Biochemist: The target is a YD repeat protein from Chryseobacterium: MNQNIADQYNLTFEDRVHEWKGFRKTVSKIVITNNQYLTTFLNSWNCAEQINASLLPDINDALSNPDEEIDSDAATVDIIMHKNEVDFYDDAKGYVSSIPLQDFKEIVKAWRNFLKTVPESESKIRRIFSDFF

The starting minibinder is: SEEERRAKMDRLAKRYQRTARRLEAVAAAPDAGSDEARTTKRILLEAYAKALSKFEVLSDGGKDPRVERLRAKFEELERQ

The predicted pose of the binder on its target:
């Protein structure tokens, strides 16, 4: 795994359990980073099949065509991929942040791989990012 | 602004083009009937519909002439 990416973005993947007395509860998968807009975007892309069918192909198109603006959206955060950068836009604030496109690809691949894992039997499991590169 | 709105609409139209090309590629592939291909088709159709809904909102209730062409294309891709 690329530990420099994990360290640079403080990447953490978690399985969170929602339990209420008398109700069967579910496990949700989340990602946490030091960039709140990246965190929001990734958590909206919470299905590995959707990432494989749409997001990763868009990222690869953007890497192959750096002069084109390729957009993608999630909840309250949109991105434009252009010139090997990912520009984040918040609905309320407009442009808020940029990261390198190659970093974004690695992060999305790691998140997709985590999404494919089966949660442990314990209700709260924090996993080291390095397990998923 | 109207410039920002127009730019968003143009990007959505390009997203349609990408998504439509991928849907056509799924339909033309040797494994078009596989479970994986059907899952991919469903996901891409959902993405197309979502982009169309956003485009309609930005077009002030569907007044942009591209809305009807995009809707017709969606129905065509859905049938494939």
């Amino acid at each position: 795994m690329n530990q420099n990416i994990a360290d640079q973005y403080n990447l953490t993947f978690e399985d969170r359990v929602h339990e209420w007395k008398g109700f069967r509860k579910t496990v949700s998968k989340i990602v946490i980073t030091n960039n709140q807009y990246l965190t929001t975007f990734l958590n909206s892309w919470n299905c590995a099949e959707q990432i494989n069918a749409s997001l990763l192909p868009d990222i690869n198109d953007a890497l192959s065509n750096p002069d084109e603006e390729i957009d993608s959206d999630a909840a309250t955060v949109d991105i434009i991929m252009h010139k090997n950068e990912v520009d984040f836009y918040d609905d309320a604030k407009g442009y808020v942040s940029s990261i390198p496109l190659q970093d974004f690809k690695e992060i999305v691949k790691a998140w997709r791989n985590f999404l494919k894992t089966v949660p442990e039997s314990e209700s709260k499991i924090r996993r080291i990012f390095s397990d998923f590169f | 602004s109207e410039e920002e709105r127009r730019a968003k609409m143009d990007r959505l139209a390009k997203r349609y083009q990408r998504t439509a090309r991928r849907l056509e590629a799924v339909a033309a592939a040797p494994d078009a009937g596989s479970d994986e291909a059907r899952t991919t088709k469903r996901i891409l159709l959902e993405a197309y519909a979502k982009a169309l809904s956003k485009f309609e909102v930005l077009s002030d209730g569907g007044k942009d002439p591209r809305v009807e062409r995009l809707r017709a294309k969606f129905e065509e891709l859905e049938r494939q």

All structures and effects here come from computation, not experiment.

Is the first step, L12K/R15L/R22Y/L44I in the binder, beneficial, detrimental or neutral?

Structural biologist: Strongly detrimental, by prediction. Binder R15 starts out salt-bridged to target D71 and D73, while R22 lies against target P57 and pairs with D58 and D61. Binder L12 and L44 only graze the target. The variant has no reliable placement, plausibly because both arginine charges go, though four swaps share the blame. The parent sequence, meaning the best design so far, stays unchanged.

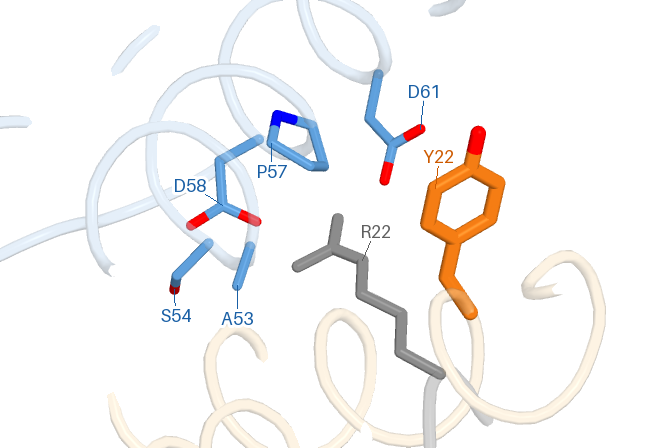
R22Y overlaid on the earlier pose near target P57, D58 and D61, with the old side chain gray, the new one orange and target residues blue. The close-ups each come from a single predicted structure, whose polar contacts are dashed; the text follows the consensus of the predictions, so the two can differ.

Biochemist: In deciding what to keep, should we expect R22M to bind worse than the parent sequence?

Structural biologist: Yes, it is predicted to be far worse, with no dependable docking. Methionine could still lie against target P57, but cannot form salt bridges with D58 and D61. That suggests arginine's charge matters beyond its long, greasy stem.

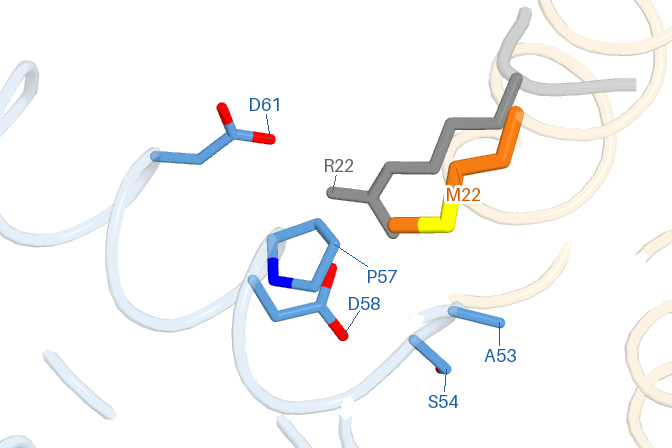
R22M beside target P57, D58 and D61.

Biochemist: Is D60E a poorer binder than the parent sequence?

Structural biologist: No, it is modelled as about equivalent. Neither acid makes lasting target contact from this binder loop, and the swap is not kept.

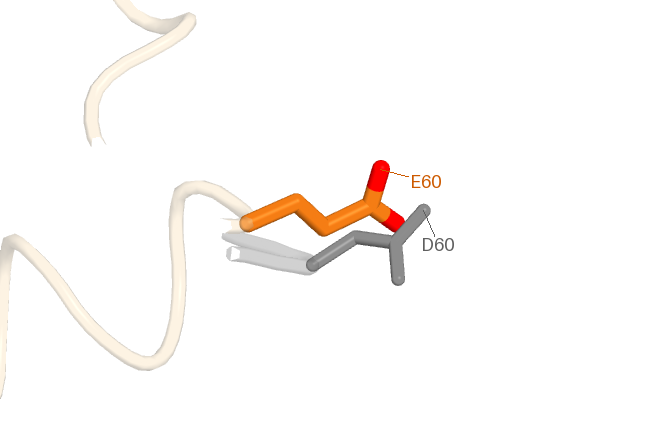
D60E, with no target residue close enough to draw.

Biochemist: Briefly: I43V/L44I/E46S/K54E and binding?

Structural biologist: Predicted to impair it severely. In the binder's second helix, I43 rests on target E49, Q50 and A53, and K54 pairs with target D73; L44 and E46 make little or no steady contact. The variant's placement is uncertain. Valine shortens a packing side chain and glutamate may repel target D73, but neither effect is isolated.

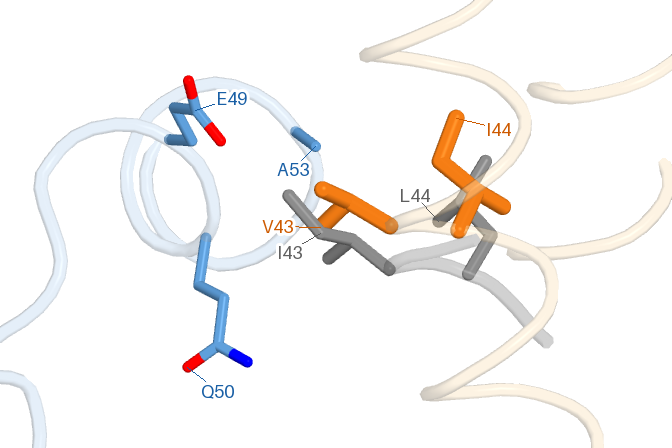
I43V/L44I near target E49, Q50 and A53.

Biochemist: Is R18Y favourable or unfavourable for binding?

Structural biologist: Very unfavourable in the prediction. Binder R18 bridges target D58 and D71 and hydrogen-bonds to the D71 backbone. With tyrosine, no convincing complex emerges, probably because a neutral ring cannot hold both acids as arginine's charged tip does.

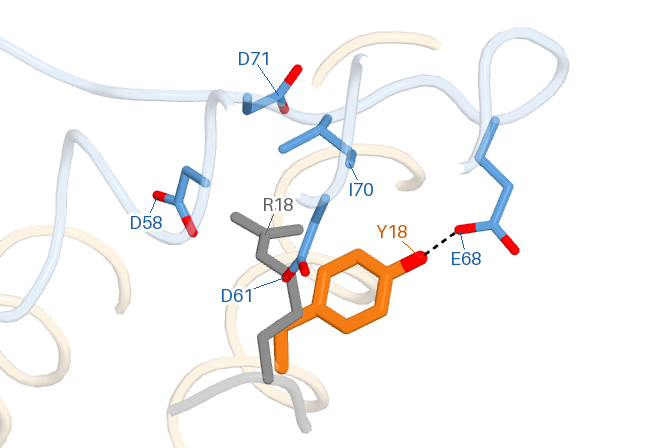
R18Y near target D58, I70 and D71.

Biochemist: What is the impact of I43F on binding strength?

Structural biologist: Computed strength is essentially unaffected. The ring keeps target E49 and Q50 and trades A53 for C47, while binder K50 gains a salt bridge to target D73. This patch seems to accept a larger hydrophobe without rewarding it, so isoleucine stays.

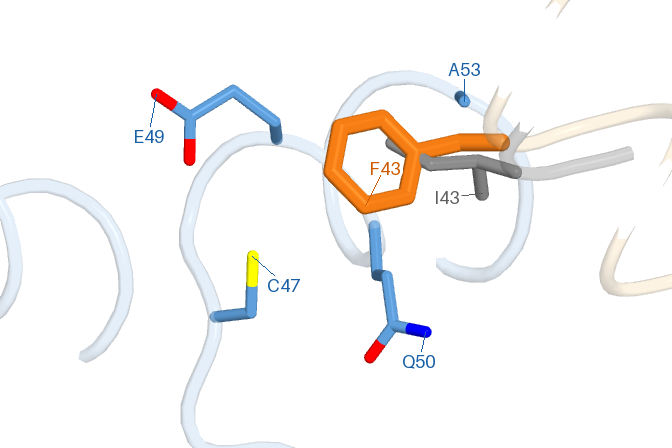
I43F with target C47, E49, Q50 and A53.

Biochemist: Which label suits R11L/R15Y: beneficial, detrimental or neutral?

Structural biologist: Highly detrimental, as modelled. Binder R11 normally leans on target D71 and I80, and R15 pairs with target D71 and D73. The variant cannot be placed reliably, perhaps because that acidic stretch loses both positive partners.

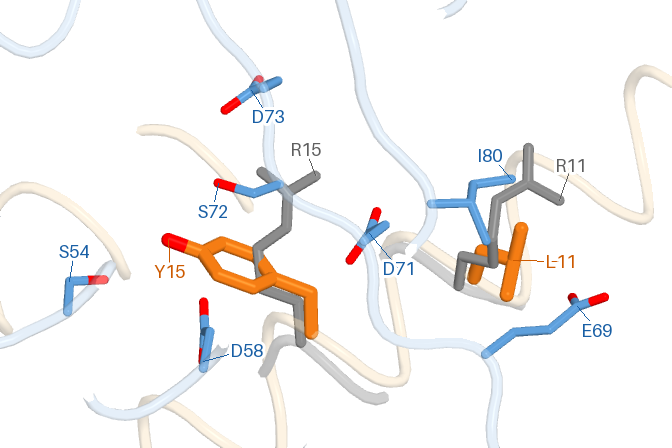
R11L/R15Y overlaid on the earlier pose near target D71, D73 and I80.

Biochemist: Should R18M/I43V bind worse than the parent sequence?

Structural biologist: Yes, much worse is the prediction, and the bound arrangement is unclear. Methionine cannot reproduce the salt bridges to target D58 and D71, and valine offers less surface to target E49, Q50 and A53. The charge loss echoes R18Y, though either swap could contribute.

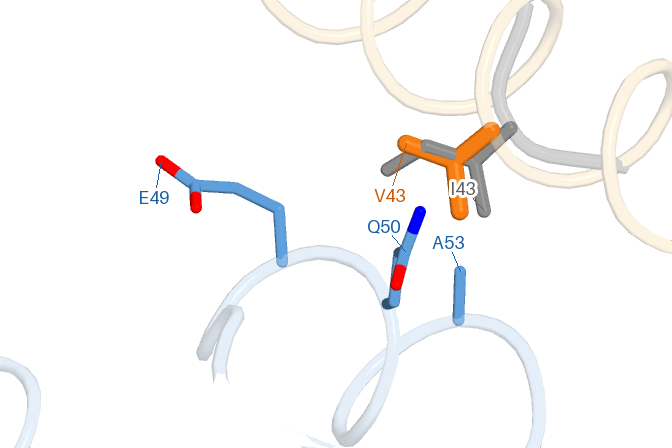
I43V beside target E49, Q50 and A53.

Biochemist: Is R11Y/R18V/K50H/K54V a poorer binder than the parent sequence?

Structural biologist: Yes, a far poorer one by computation, without a trustworthy complex. All these swaps remove positive charge: binder R11 and R18 meet target D71, K54 pairs with target D73, and K50 brushes that same acid. Reduced electrostatic attraction is a likely shared cause.

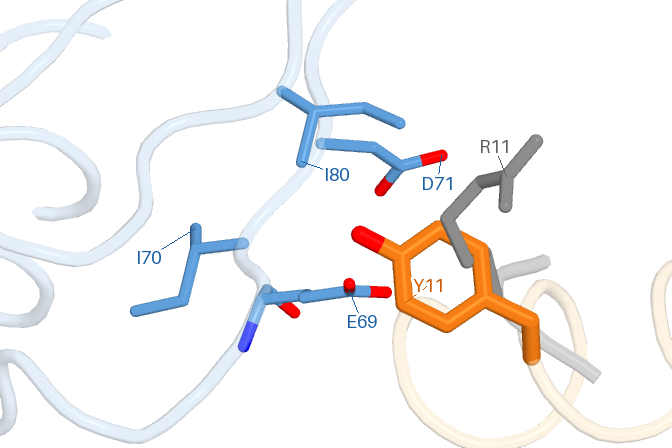
R11Y overlaid on the earlier pose near target D71 and I80.

Biochemist: In brief, what does L44K do to binding?

Structural biologist: It is predicted to impair it greatly. Binder L44 only skims target A53, so lost contact hardly explains why docking becomes unreliable. Lysine may disturb the binder's own hydrophobic packing. Extra positive charge does not help everywhere.

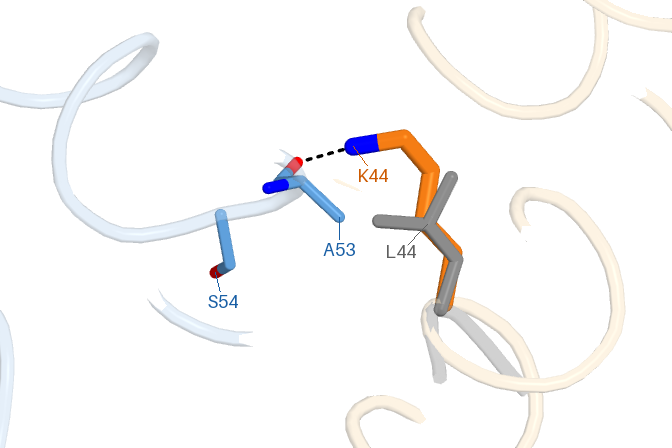
L44K near target A53 and S54.

Biochemist: Would you call R11H/R22A/I43V/K50P favourable or unfavourable?

Structural biologist: Heavily unfavourable, as computed, with no clear binding position. Alanine cannot pair with target D58 and D61, while histidine and valine alter side chains that lay against target I80 and A53, respectively. Proline may also distort the binder's second helix. These effects cannot be separated.

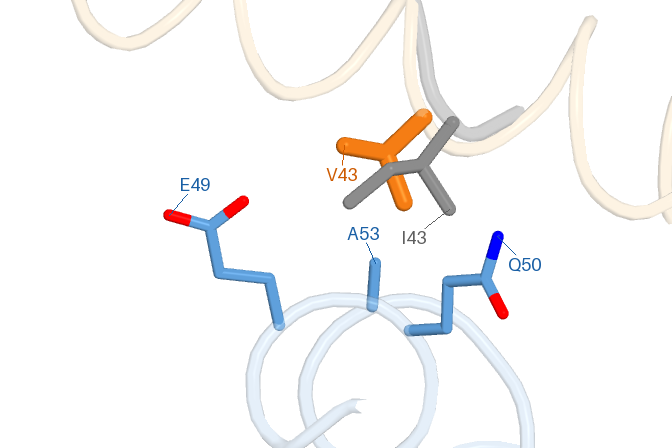
I43V near target E49, Q50 and A53.

Biochemist: How does R11M/L12D/R18K/I43L affect binding strength?

Structural biologist: Predicted strength drops sharply, and the new contacts are uncertain. Lysine keeps the charge but may not span target D58 and D71 like arginine. However, R11M removes a positive charge near target D71, L12D adds a negative one there, and I43L reshapes the packing, so lysine cannot be judged alone.

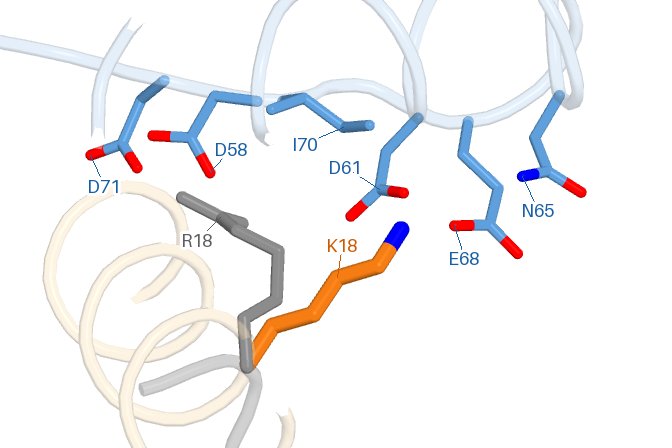
R18K overlaid on the earlier pose near target D58 and D71.

Biochemist: Beneficial, detrimental or neutral for L12M/R15N/R18I/L44M?

Structural biologist: Very detrimental, the prediction says, with no credible docking. The methionines conservatively replace leucines at the interface's fringe. The likelier cause is losing binder R15 and R18, which together engage target D58, D71 and D73. The starting design remains the parent sequence.

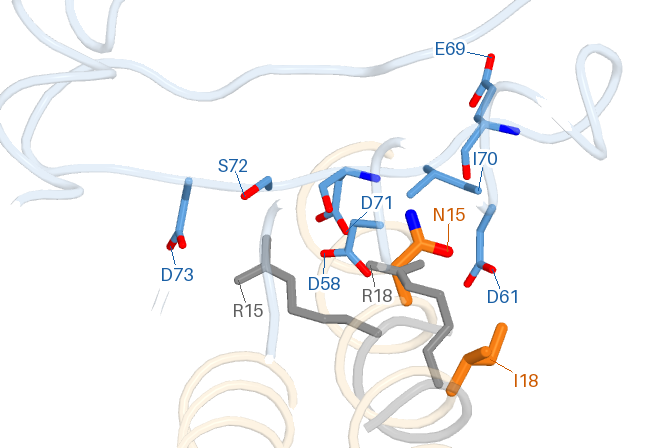
R18I/R15N overlaid on the earlier pose near target D58, D71 and D73.

Biochemist: Should we expect T19I/E75A to bind worse than the parent sequence?

Structural biologist: No, it is expected to bind better. Neither position, in the binder's first and third helices, holds a target contact before or after, so contacts do not explain it. Both new residues favour helices more than the old ones and might steady the fold. The pair is carried forward.

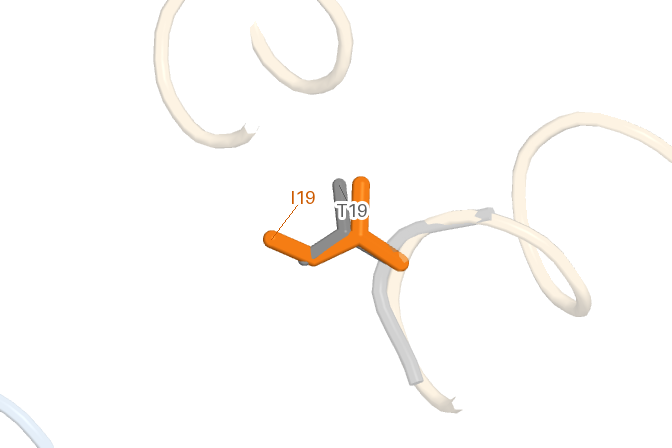
T19I, with no target residue near enough to show.

Biochemist: Is A13V/D60E/K73R/F74L a poorer binder than this new parent sequence?

Structural biologist: No, it is modelled as a better one. Binder position 13 lies in the first helix, 60 in a loop, and 73 and 74 in the third helix. None steadily touches the target in either version, so the effect may be internal. D60E alone was neutral earlier, but no individual swap can be credited. All four are kept.

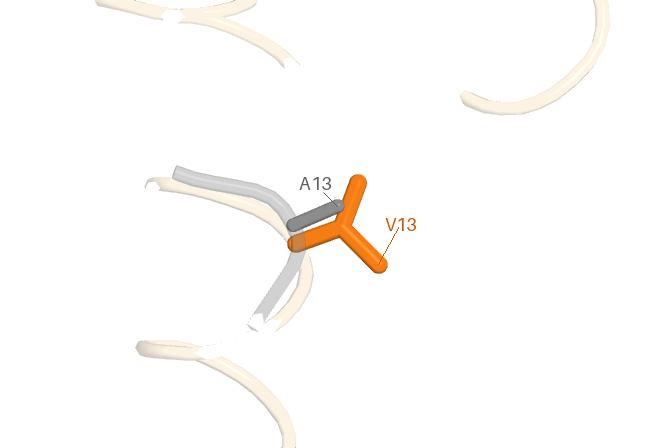
A13V, with no target residue within drawing range.

Biochemist: Briefly: R15E/I43H and binding?

Structural biologist: A large predicted impairment. Binder E15 loses the hold arginine had on target D71 and D73, and H43 retains target E49 and Q50 but not A53. Binder R18 also loses its salt bridge and backbone hydrogen bond to target D71. New bridges from binder K8 to both acids, and from R11 to target D71, do not compensate. Repulsion of the glutamate is plausible, although histidine may contribute.

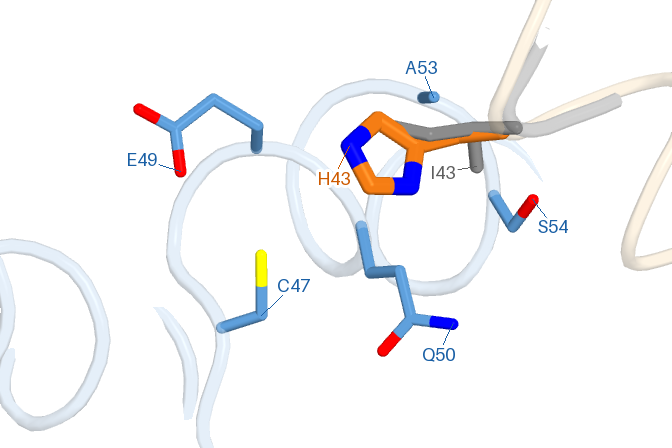
I43H near target E49, Q50 and A53.

Biochemist: Is R11E/R15K/R18A/R22E favourable or unfavourable?

Structural biologist: Strongly unfavourable, by prediction. In the current parent sequence, binder R11 also pairs with target E69, and R22 hydrogen-bonds to the backbone of target P57. The variant finds no dependable placement. Both glutamates would face acids, and alanine cannot bridge target D58 and D71, probably outweighing the charge that binder K15 preserves.

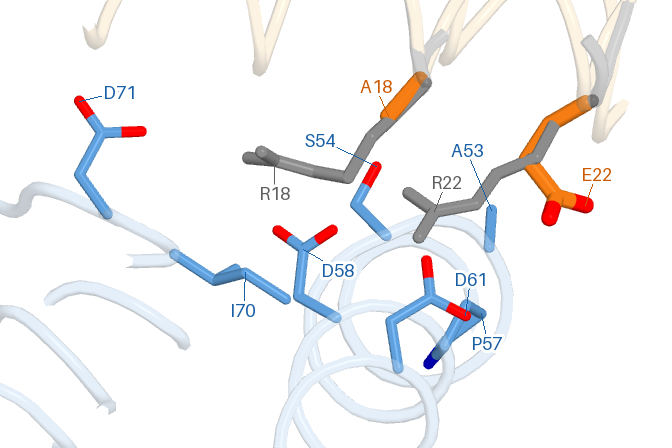
R22E/R18A overlaid on the earlier pose near target D58, D61 and D71.

Biochemist: What impact does E78Q have on binding strength?

Structural biologist: Modelled strength is about the same. Neither the acid nor the amide engages the target from the binder's third helix, and the swap is not retained.

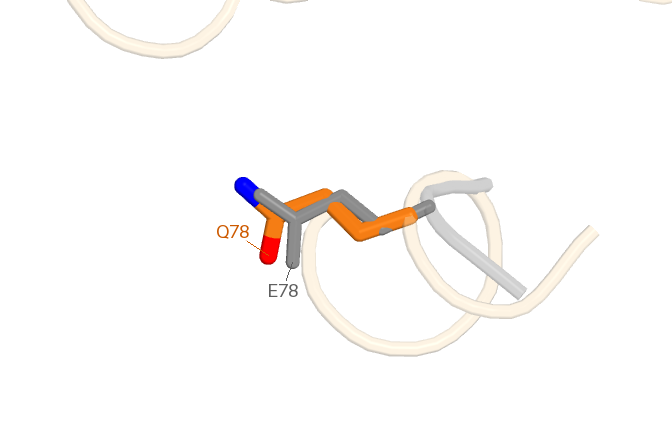
E78Q, with no target residue close enough to appear.

Biochemist: Choose a label for Y16S: beneficial, detrimental or neutral.

Structural biologist: Beneficial, as predicted, and it is kept. Neither residue at this first-helix position has lasting target contact, but binder K8 gains a salt bridge to target D78. Removing the bulky ring may let the helix settle differently.

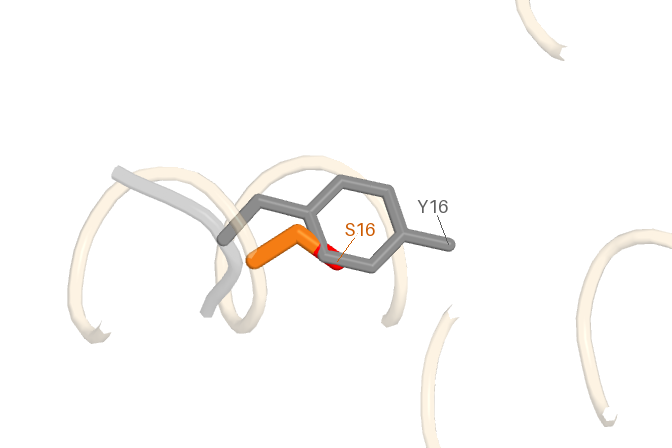
Y16S, with no target residue near enough to draw.

Biochemist: Which design is best overall?

Structural biologist: The one carrying A13V/Y16S/T19I/D60E/K73R/F74L/E75A, predicted to be far better than the start, with a confidently modelled interface: SEEERRAKMDRLVKRSQRIARRLEAVAAAPDAGSDEARTTKRILLEAYAKALSKFEVLSEGGKDPRVERLRARLAELERQ

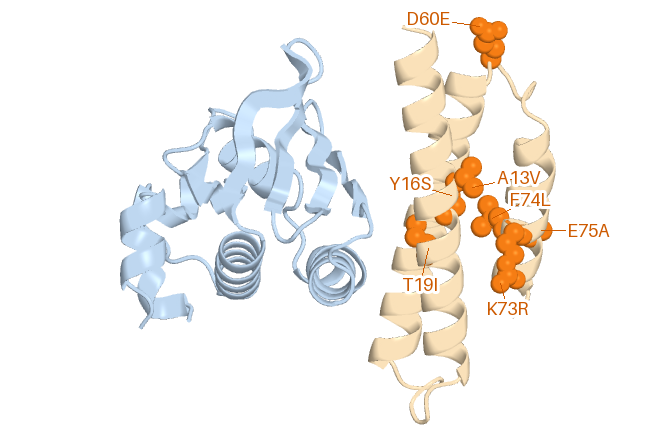
The final complex, with the target pale blue, the binder pale orange and side chains that differ from the start as orange spheres.

Biochemist: What does this target want from a binder?

Structural biologist: The predictions favour positive side chains aimed at its acids. On the binder's first helix, R18 spans target D58 and D71, and R22 engages target P57, D58 and D61; single swaps support arginine at both. Binder R15 pairs with target D71 and D73, R11 lies against target D71 and I80, and K54 reaches target D73, though these were only changed alongside other positions. Binder K8 adds a bridge to target D78.

On the second helix, binder T39 and I43 supply packing around target E49, with isoleucine or phenylalanine acceptable at 43. The predictions disfavour neutralising or reversing the interface charges, or putting lysine at binder position 44. The gains all come from keeping the contact residues and changing positions without steady target contact.